# Tuning a nanobody against 5-aminolevulic acid synthase

The target is a Paracoccaceae protein listed as 5-aminolevulic acid synthase, possibly a single domain of it: MSLRAITILSLTLLAAPALAQTATVETAKLGKSQVTLTAHSFLTPEELQTLRLVMTNKQALSVFLPGKPANFSALAVSPSEGFIRGGKPVASAAAVADLPDVDTARLNALQSCDKARAKASEPCVVVLEVGPAKKK

The starting binder is a nanobody: QVQLAETGGGLVQPGGARTLSCAASESISSFNLMGWYRQAPGKPRELVAEITSDGSTIYGDSLKGRFTISRDNAANTVNLQMNNLAPEDTALYYCNALRVSGLGLDDYWGQGTQVTVSS

Backbone model:
Amino acid sequence: MSLRAITILSLTLLAAPALAQTATVETAKLGKSQVTLTAHSFLTPEELQTLRLVMTNKQALSVFLPGKPANFSALAVSPSEGFIRGGKPVASAAAVADLPDVDTARLNALQSCDKARAKASEPCVVVLEVGPAKKK
Amino acid sequence: QVQLAETGGGLVQPGGARTLSCAASESISSFNLMGWYRQAPGKPRELVAEITSDGSTIYGDSLKGRFTISRDNAANTVNLQMNNLAPEDTALYYCNALRVSGLGLDDYWGQGTQVTVSS
């Protein structure tokens, strides 16, 4: 009895799941604050340079997200628009400061950014968060 | 407008030393970061050294501890001390200053000063 050819099920297609969606999280202590950068791949070199400077320099942070060290701040941007172009702020980028907790800061930043972005632009994401540094 | 002016370039023999100075048209304390970059012919511009307003420093990987950046608030300059210079250090050296302005970044460059290492 001859056997028929058996096709090996090769699910090669894989279209390998998109690993490109992973964002690197960078955290720094800056005085009494903790600053968290979510380094999404859409951020330009100029934007990353700005955020990393803000993470490590108190004078820069106080201009960028002016808030008390005990309170929470966030920056939200649309991936399609960013927050800096040619050194100038992008109008849809939303910086909120002096909020009572991180969830409130994130929500307010996201809502303001999504309201200001062009309808065709991608939904906003948080790229920078500031809160009290942990003492424990 | 902010202006940065480099001085201290010129010809130097291998093994020699030089100090570059960058004078700013306003207080150097108003910038969040100042630094030195260099560009050799046919090569991309590369980081030499950076110094923050609070005095923290970062150096380019290829310098092997031969270069030192410092701030001189009294002279209103950022200085680069270069020791044990070699032909590969021949380049145009640029001063750079960065300042965060709201959500923006102001980026200032000097015109550069040439350092040439040859025997």

Residues are numbered sequentially along each chain, not by an antibody scheme. All structures and outcomes here come from computer prediction, and none has been measured.

The target site has a helical region where hydrophobic Leu53, Val54, Ala60, Val63 and Phe64 lie near polar Gln49, Thr50, Asn57 and Gln59. Strand residues Leu75 and Ala95 and a loop spanning Phe83 to Pro89 extend this surface. The nanobody's CDR1 and CDR2 loops begin near target Asn57 and Gln59, while CDR3 covers much of the hydrophobic area.

## Trial 1: L103W and L105G

These CDR3 swaps make the nanobody far less likely to bind than the starting design, by the model. Binder Leu103 sits among target Phe64, Leu75, Pro89 and Ala95, and Leu105 shares a backbone hydrogen bond with target Gly87. The variant cannot be placed reliably. Tryptophan may be too bulky, or glycine may loosen the loop.

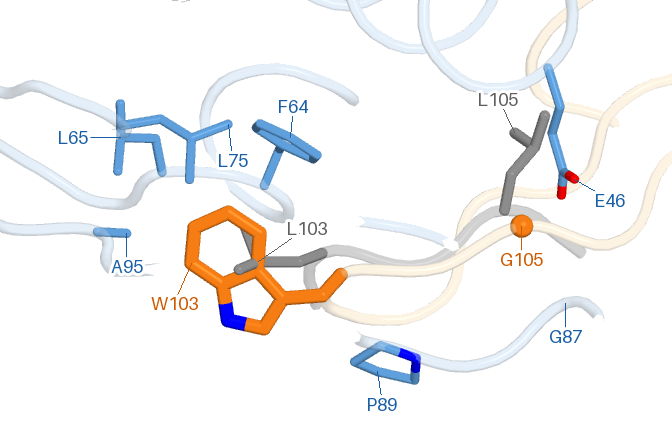
L103W and L105G, with old side chains gray, new ones orange, and target residues including Phe64, Leu75 and Gly87 blue. Only one of the repeated predictions is pictured each time, with dashes for its possible hydrogen bonds; the text counts only contacts that most of the models share.

## Trial 2: N32E and G104L

This pair is predicted to be harmful. In CDR1, Glu32 keeps asparagine's contacts and adds a hydrogen bond to target Gln59. In CDR3, Leu104 rests on the target's Ile84 to Pro89 stretch, which glycine only grazes. However, binder Leu103 loses target Pro89 and Ala95, and Leu105 trades its Gly87 bond for contact with target Thr50. Those losses may outweigh the gains.

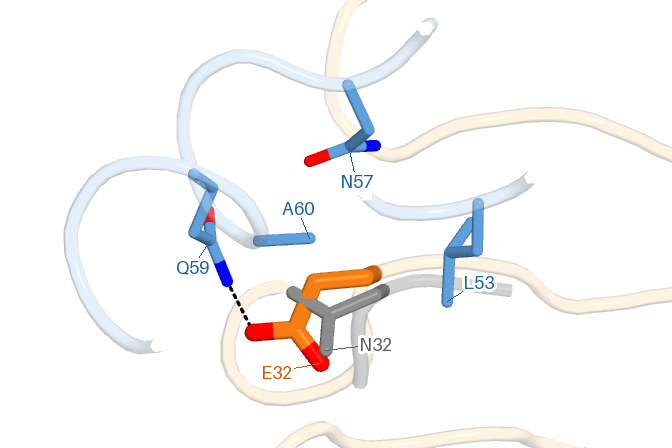
N32E beside target Leu53, Asn57, Gln59 and Ala60.

## Trial 3: L98V and L103Y

These CDR3 swaps are predicted to be severely damaging. Binder Leu98 lies against target Gln49 and Leu103 fills the pocket by target Phe64, but the variant has no dependable pose. A second aromatic at 103 faring badly suggests limited room, though neither is tested alone.

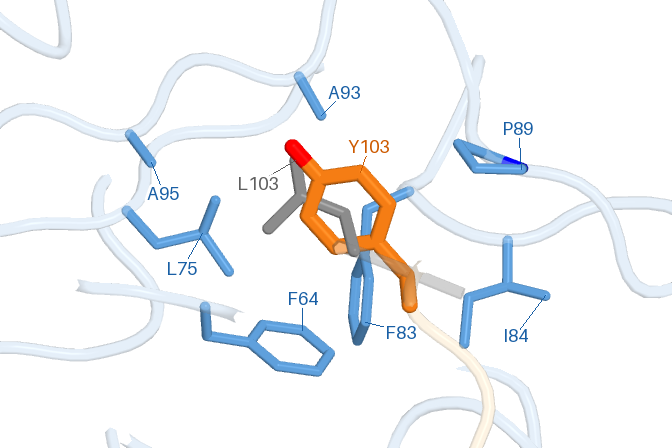
L103Y among target Phe64, Leu75, Phe83 and Pro89.

## Trial 4: S53D and L98K

Together these swaps are predicted to be helpful, and both enter the running best. In CDR2, Asp53 keeps serine's hydrogen bond to target Asn57, while the bonds from binder 53 and Ser29 to target Gln59 disappear. Lys98 meets target Gln49 much as leucine does. The contacts do not explain the gain.

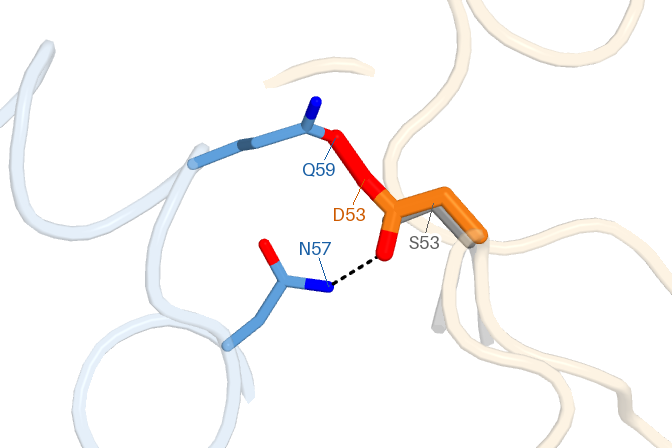
S53D beside target Asn57 and Gln59.

## Trial 5: V100R and L105Q

By the model, this variant is much less likely to bind than the running best. Binder Val100 nestles against target Ala60, Val63 and Phe64, a greasy patch probably ill suited to a long, charged arginine. Glutamine also makes position 105 polar, and no convincing complex emerges.

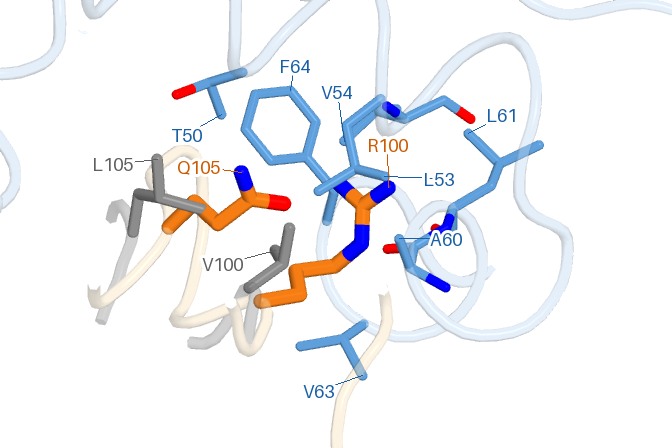
V100R and L105Q overlaid on the earlier pose, near target Leu53, Ala60 and Phe64.

## Trial 6: L33M and K98R

These conservative swaps are predicted to be very harmful. Leu33 in CDR1 contacts target Leu53, and binder Lys98 contacts target Gln49. With the longer replacements, the nanobody's placement becomes uncertain. Shape may matter here, but either swap could be responsible.

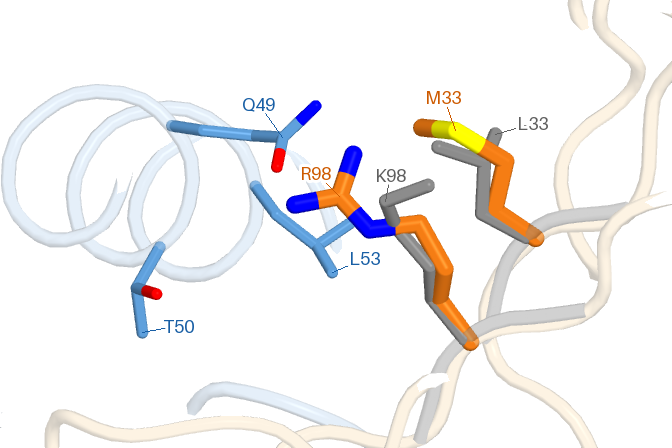
K98R and L33M overlaid on the earlier pose, near target Gln49, Thr50 and Leu53.

## Trial 7: V100I and G104L

This pair is predicted to be advantageous and is carried forward. Ile100 keeps valine's partners and also reaches target Leu53 and Val54, while Leu104 covers target Ile84, Gly87, Lys88 and Pro89. Binder Leu105 takes over from Lys98 against target Gln49, and Leu103 loses target Ala95.

Broader hydrophobic contact plausibly explains the gain. Since G104L also appears in trial 2, N32E now looks the likelier problem there, although the backgrounds differ.

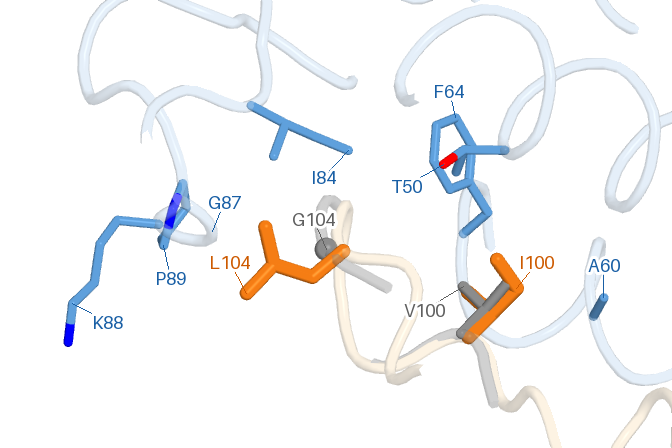
V100I and G104L with target Ala60, Phe64, Ile84 and Pro89.

## Trial 8: K98R and L105N

The model makes this variant far less likely to bind, and leaves its pose unresolved. Binder Lys98 now only brushes target Gln49, whereas Leu105 leans on target Gln49 and Thr50. Polar asparagine may give up that packing, but arginine at 98 is also under suspicion from trial 6.

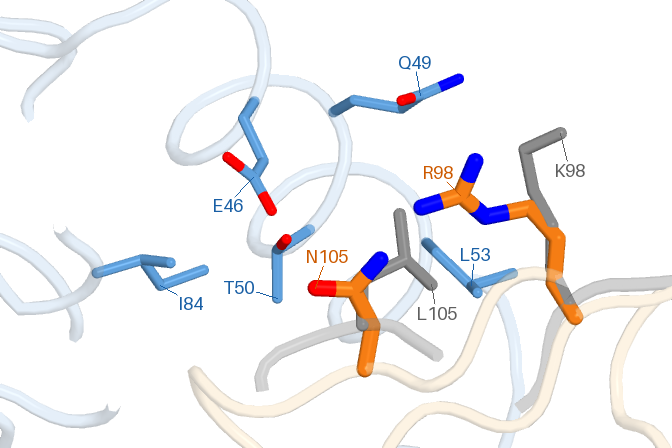
L105N and K98R overlaid on the earlier pose, near target Glu46, Gln49 and Thr50.

## Trial 9: L33V and I100V

Trimming these side chains is predicted to be harmless but no improvement, so the running best stays. Val33 nearly loses touch with target Leu53, and Val100 keeps all of isoleucine's partners except target Val54. This hints that Leu104 supplies much of the gain in trial 7, without isolating it.

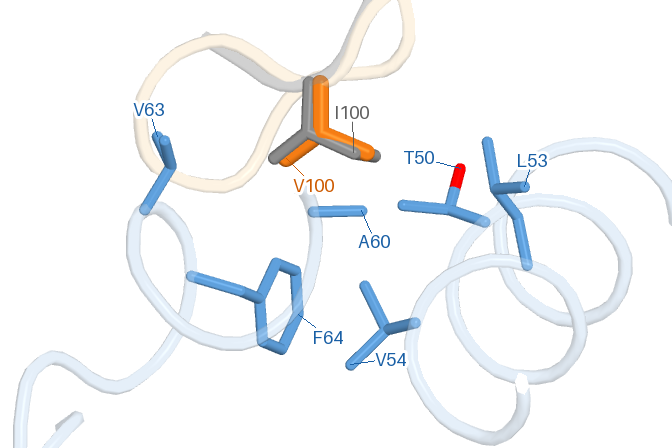
I100V against target Leu53, Val54, Ala60, Val63 and Phe64.

## Trial 10: T52I and L105I

This combination is predicted to be highly damaging. Thr52 in CDR2 skims target Asn57, and binder Leu105 lies on target Gln49 and Thr50. The variant yields no trustworthy contacts. Isoleucine might crowd position 52, or its branch near the backbone might fit poorly at 105.

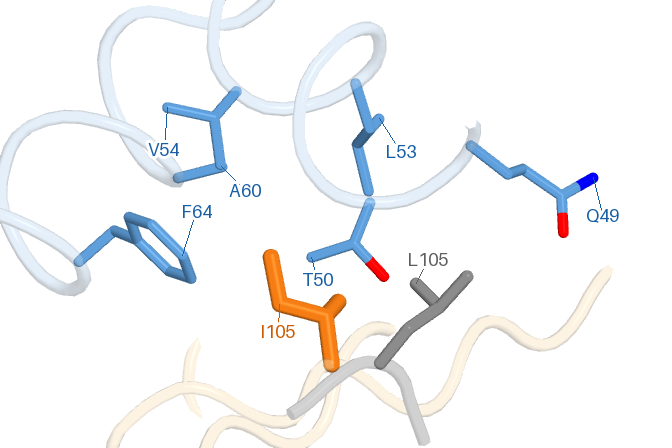
L105I near target Gln49, Thr50 and Leu53.

## Trial 11: K98L and S101R

These CDR3 swaps leave the nanobody much less likely to bind, by the model, with no settled pose. Binder Lys98 and Ser101 make only glancing contact with target Gln49 and Val63, respectively. Because the starting design docks with Leu98, arginine beside the hydrophobic patch is the likelier cause.

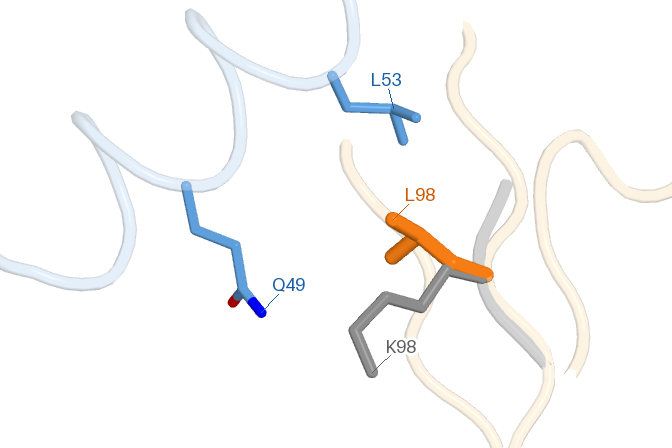
K98L overlaid on the earlier pose, beside target Gln49 and Leu53.

## Trial 12: S29G and L103I

These swaps are predicted to be harmful. In CDR1, Gly29 gives up serine's faint contact with target Gln59. Ile103 keeps target Phe64 and adds Phe83 and Pro89, so the contacts offer no clear reason for the decline.

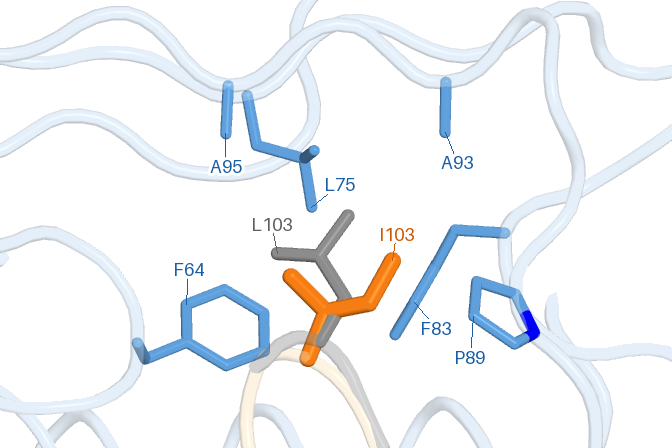
L103I among target Phe64, Leu75, Phe83 and Pro89.

## Trial 13: N32K and L103E

Adding these charges is predicted to be strongly damaging. Binder Asn32 touches target Leu53 and Ala60 and has a backbone hydrogen bond with target Asn57, while Leu103 meets target Phe64. The variant cannot be docked with confidence. Burying glutamate in a hydrophobic pocket is probably costly, and lysine may contribute.

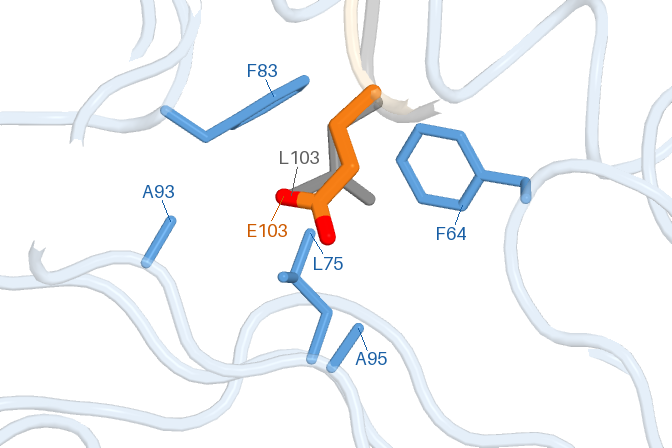
L103E overlaid on the earlier pose, among target Phe64, Leu75 and Phe83.

## Trial 14: L33M and L103V

By the model, this variant is far less likely to bind. The binder's leucines contact target Leu53 and Phe64, respectively, and no clear pose survives their replacement. Valine may be too short for the pocket, though methionine at 33 also features in trial 6.

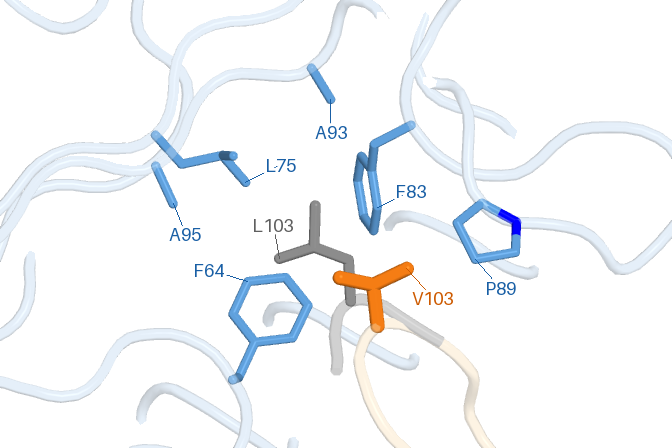
L103V among target Phe64, Leu75 and Pro89.

## Trial 15: N32Q and L105T

This pair is predicted to be very harmful, and its new contacts cannot be assigned. Glutamine lengthens the binder side chain beside target Asn57 and Ala60, while threonine shortens the one on target Gln49 and Thr50. Either could spoil a close fit.

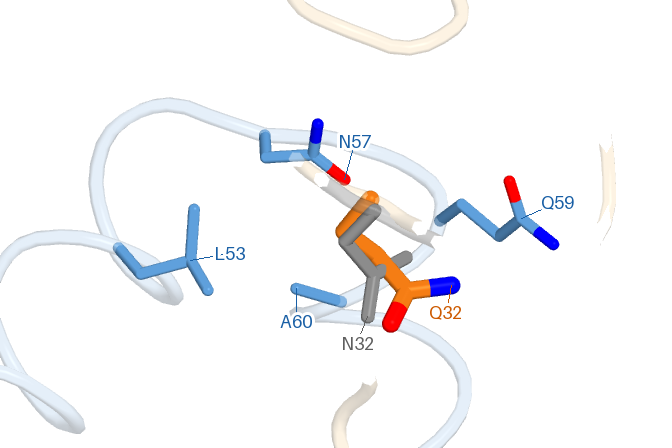
N32Q beside target Leu53, Asn57 and Ala60.

## Trial 16: T52A and I58K

These CDR2 swaps make the nanobody more likely to bind, by the model, and both join the running best. Ala52, like threonine, only grazes target Asn57, and neither residue at binder position 58 touches the target consistently. The contacts leave this gain unexplained.

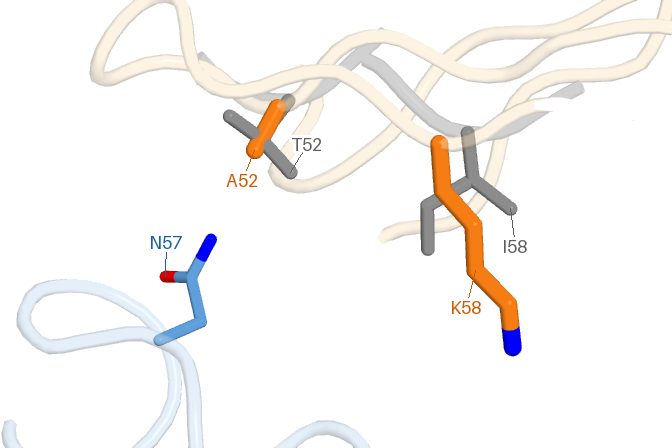
T52A and I58K, shown with target Asn57.

## Trial 17: N32Y and G102T

These swaps are predicted to be severely damaging. Binder Asn32 sits against target Asn57 and Ala60, and Gly102 in CDR3 skims target Val63 and Phe64. The variant finds no reliable placement. Tyrosine may be too large, or the loop may need glycine's flexibility.

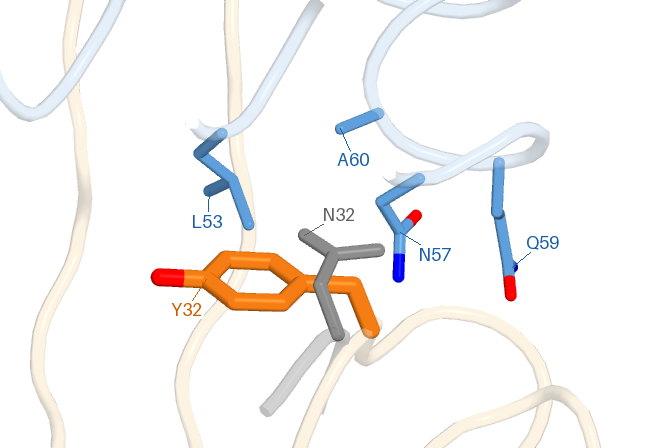
N32Y beside target Leu53, Asn57, Gln59 and Ala60.

## The final design

The overall best carries T52A, S53D, I58K, L98K, V100I and G104L. By the model, it is far more likely to bind than the starting nanobody, and its interface is predicted with confidence.

Its sequence is: QVQLAETGGGLVQPGGARTLSCAASESISSFNLMGWYRQAPGKPRELVAEIADDGSTKYGDSLKGRFTISRDNAANTVNLQMNNLAPEDTALYYCNAKRISGLLLDDYWGQGTQVTVSS

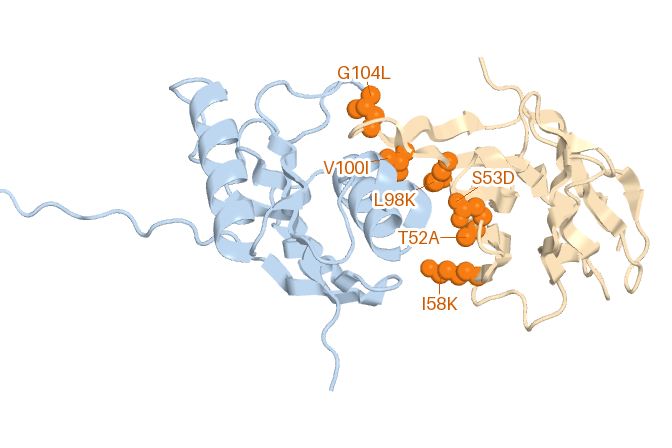
The final complex, with the target pale blue, the binder pale orange and side chains that differ from the start as orange spheres.

## What this target wants from a binder

The predictions favor a CDR3 rich in medium-sized aliphatic side chains. Isoleucine or valine at binder position 100 covers the patch around target Ala60, Val63 and Phe64. Binder Leu103 fits against target Phe64 and Leu75, Leu104 against target Ile84, Lys88 and Pro89, and Leu105 against target Gln49 and Thr50.

At the polar edge, they favor compact hydrogen-bonding residues, with binder Asn32 and Asp53 both engaging target Asn57. Nearby, binder Leu33 rests on target Leu53, and valine appears tolerated in its place. The binder's Ala52, Lys58 and Lys98 arrive in helpful pairs but have no clear contact role.

The predictions argue against aromatic or charged residues at binder position 103, arginine at 98, 100 or 101, and methionine at 33. Every variant replacing binder Asn32, Leu103 or Leu105 fares worse, even with a close chemical relative. Because the swaps come in pairs, individual blame remains an inference, but the cautious choice is to keep those three residues.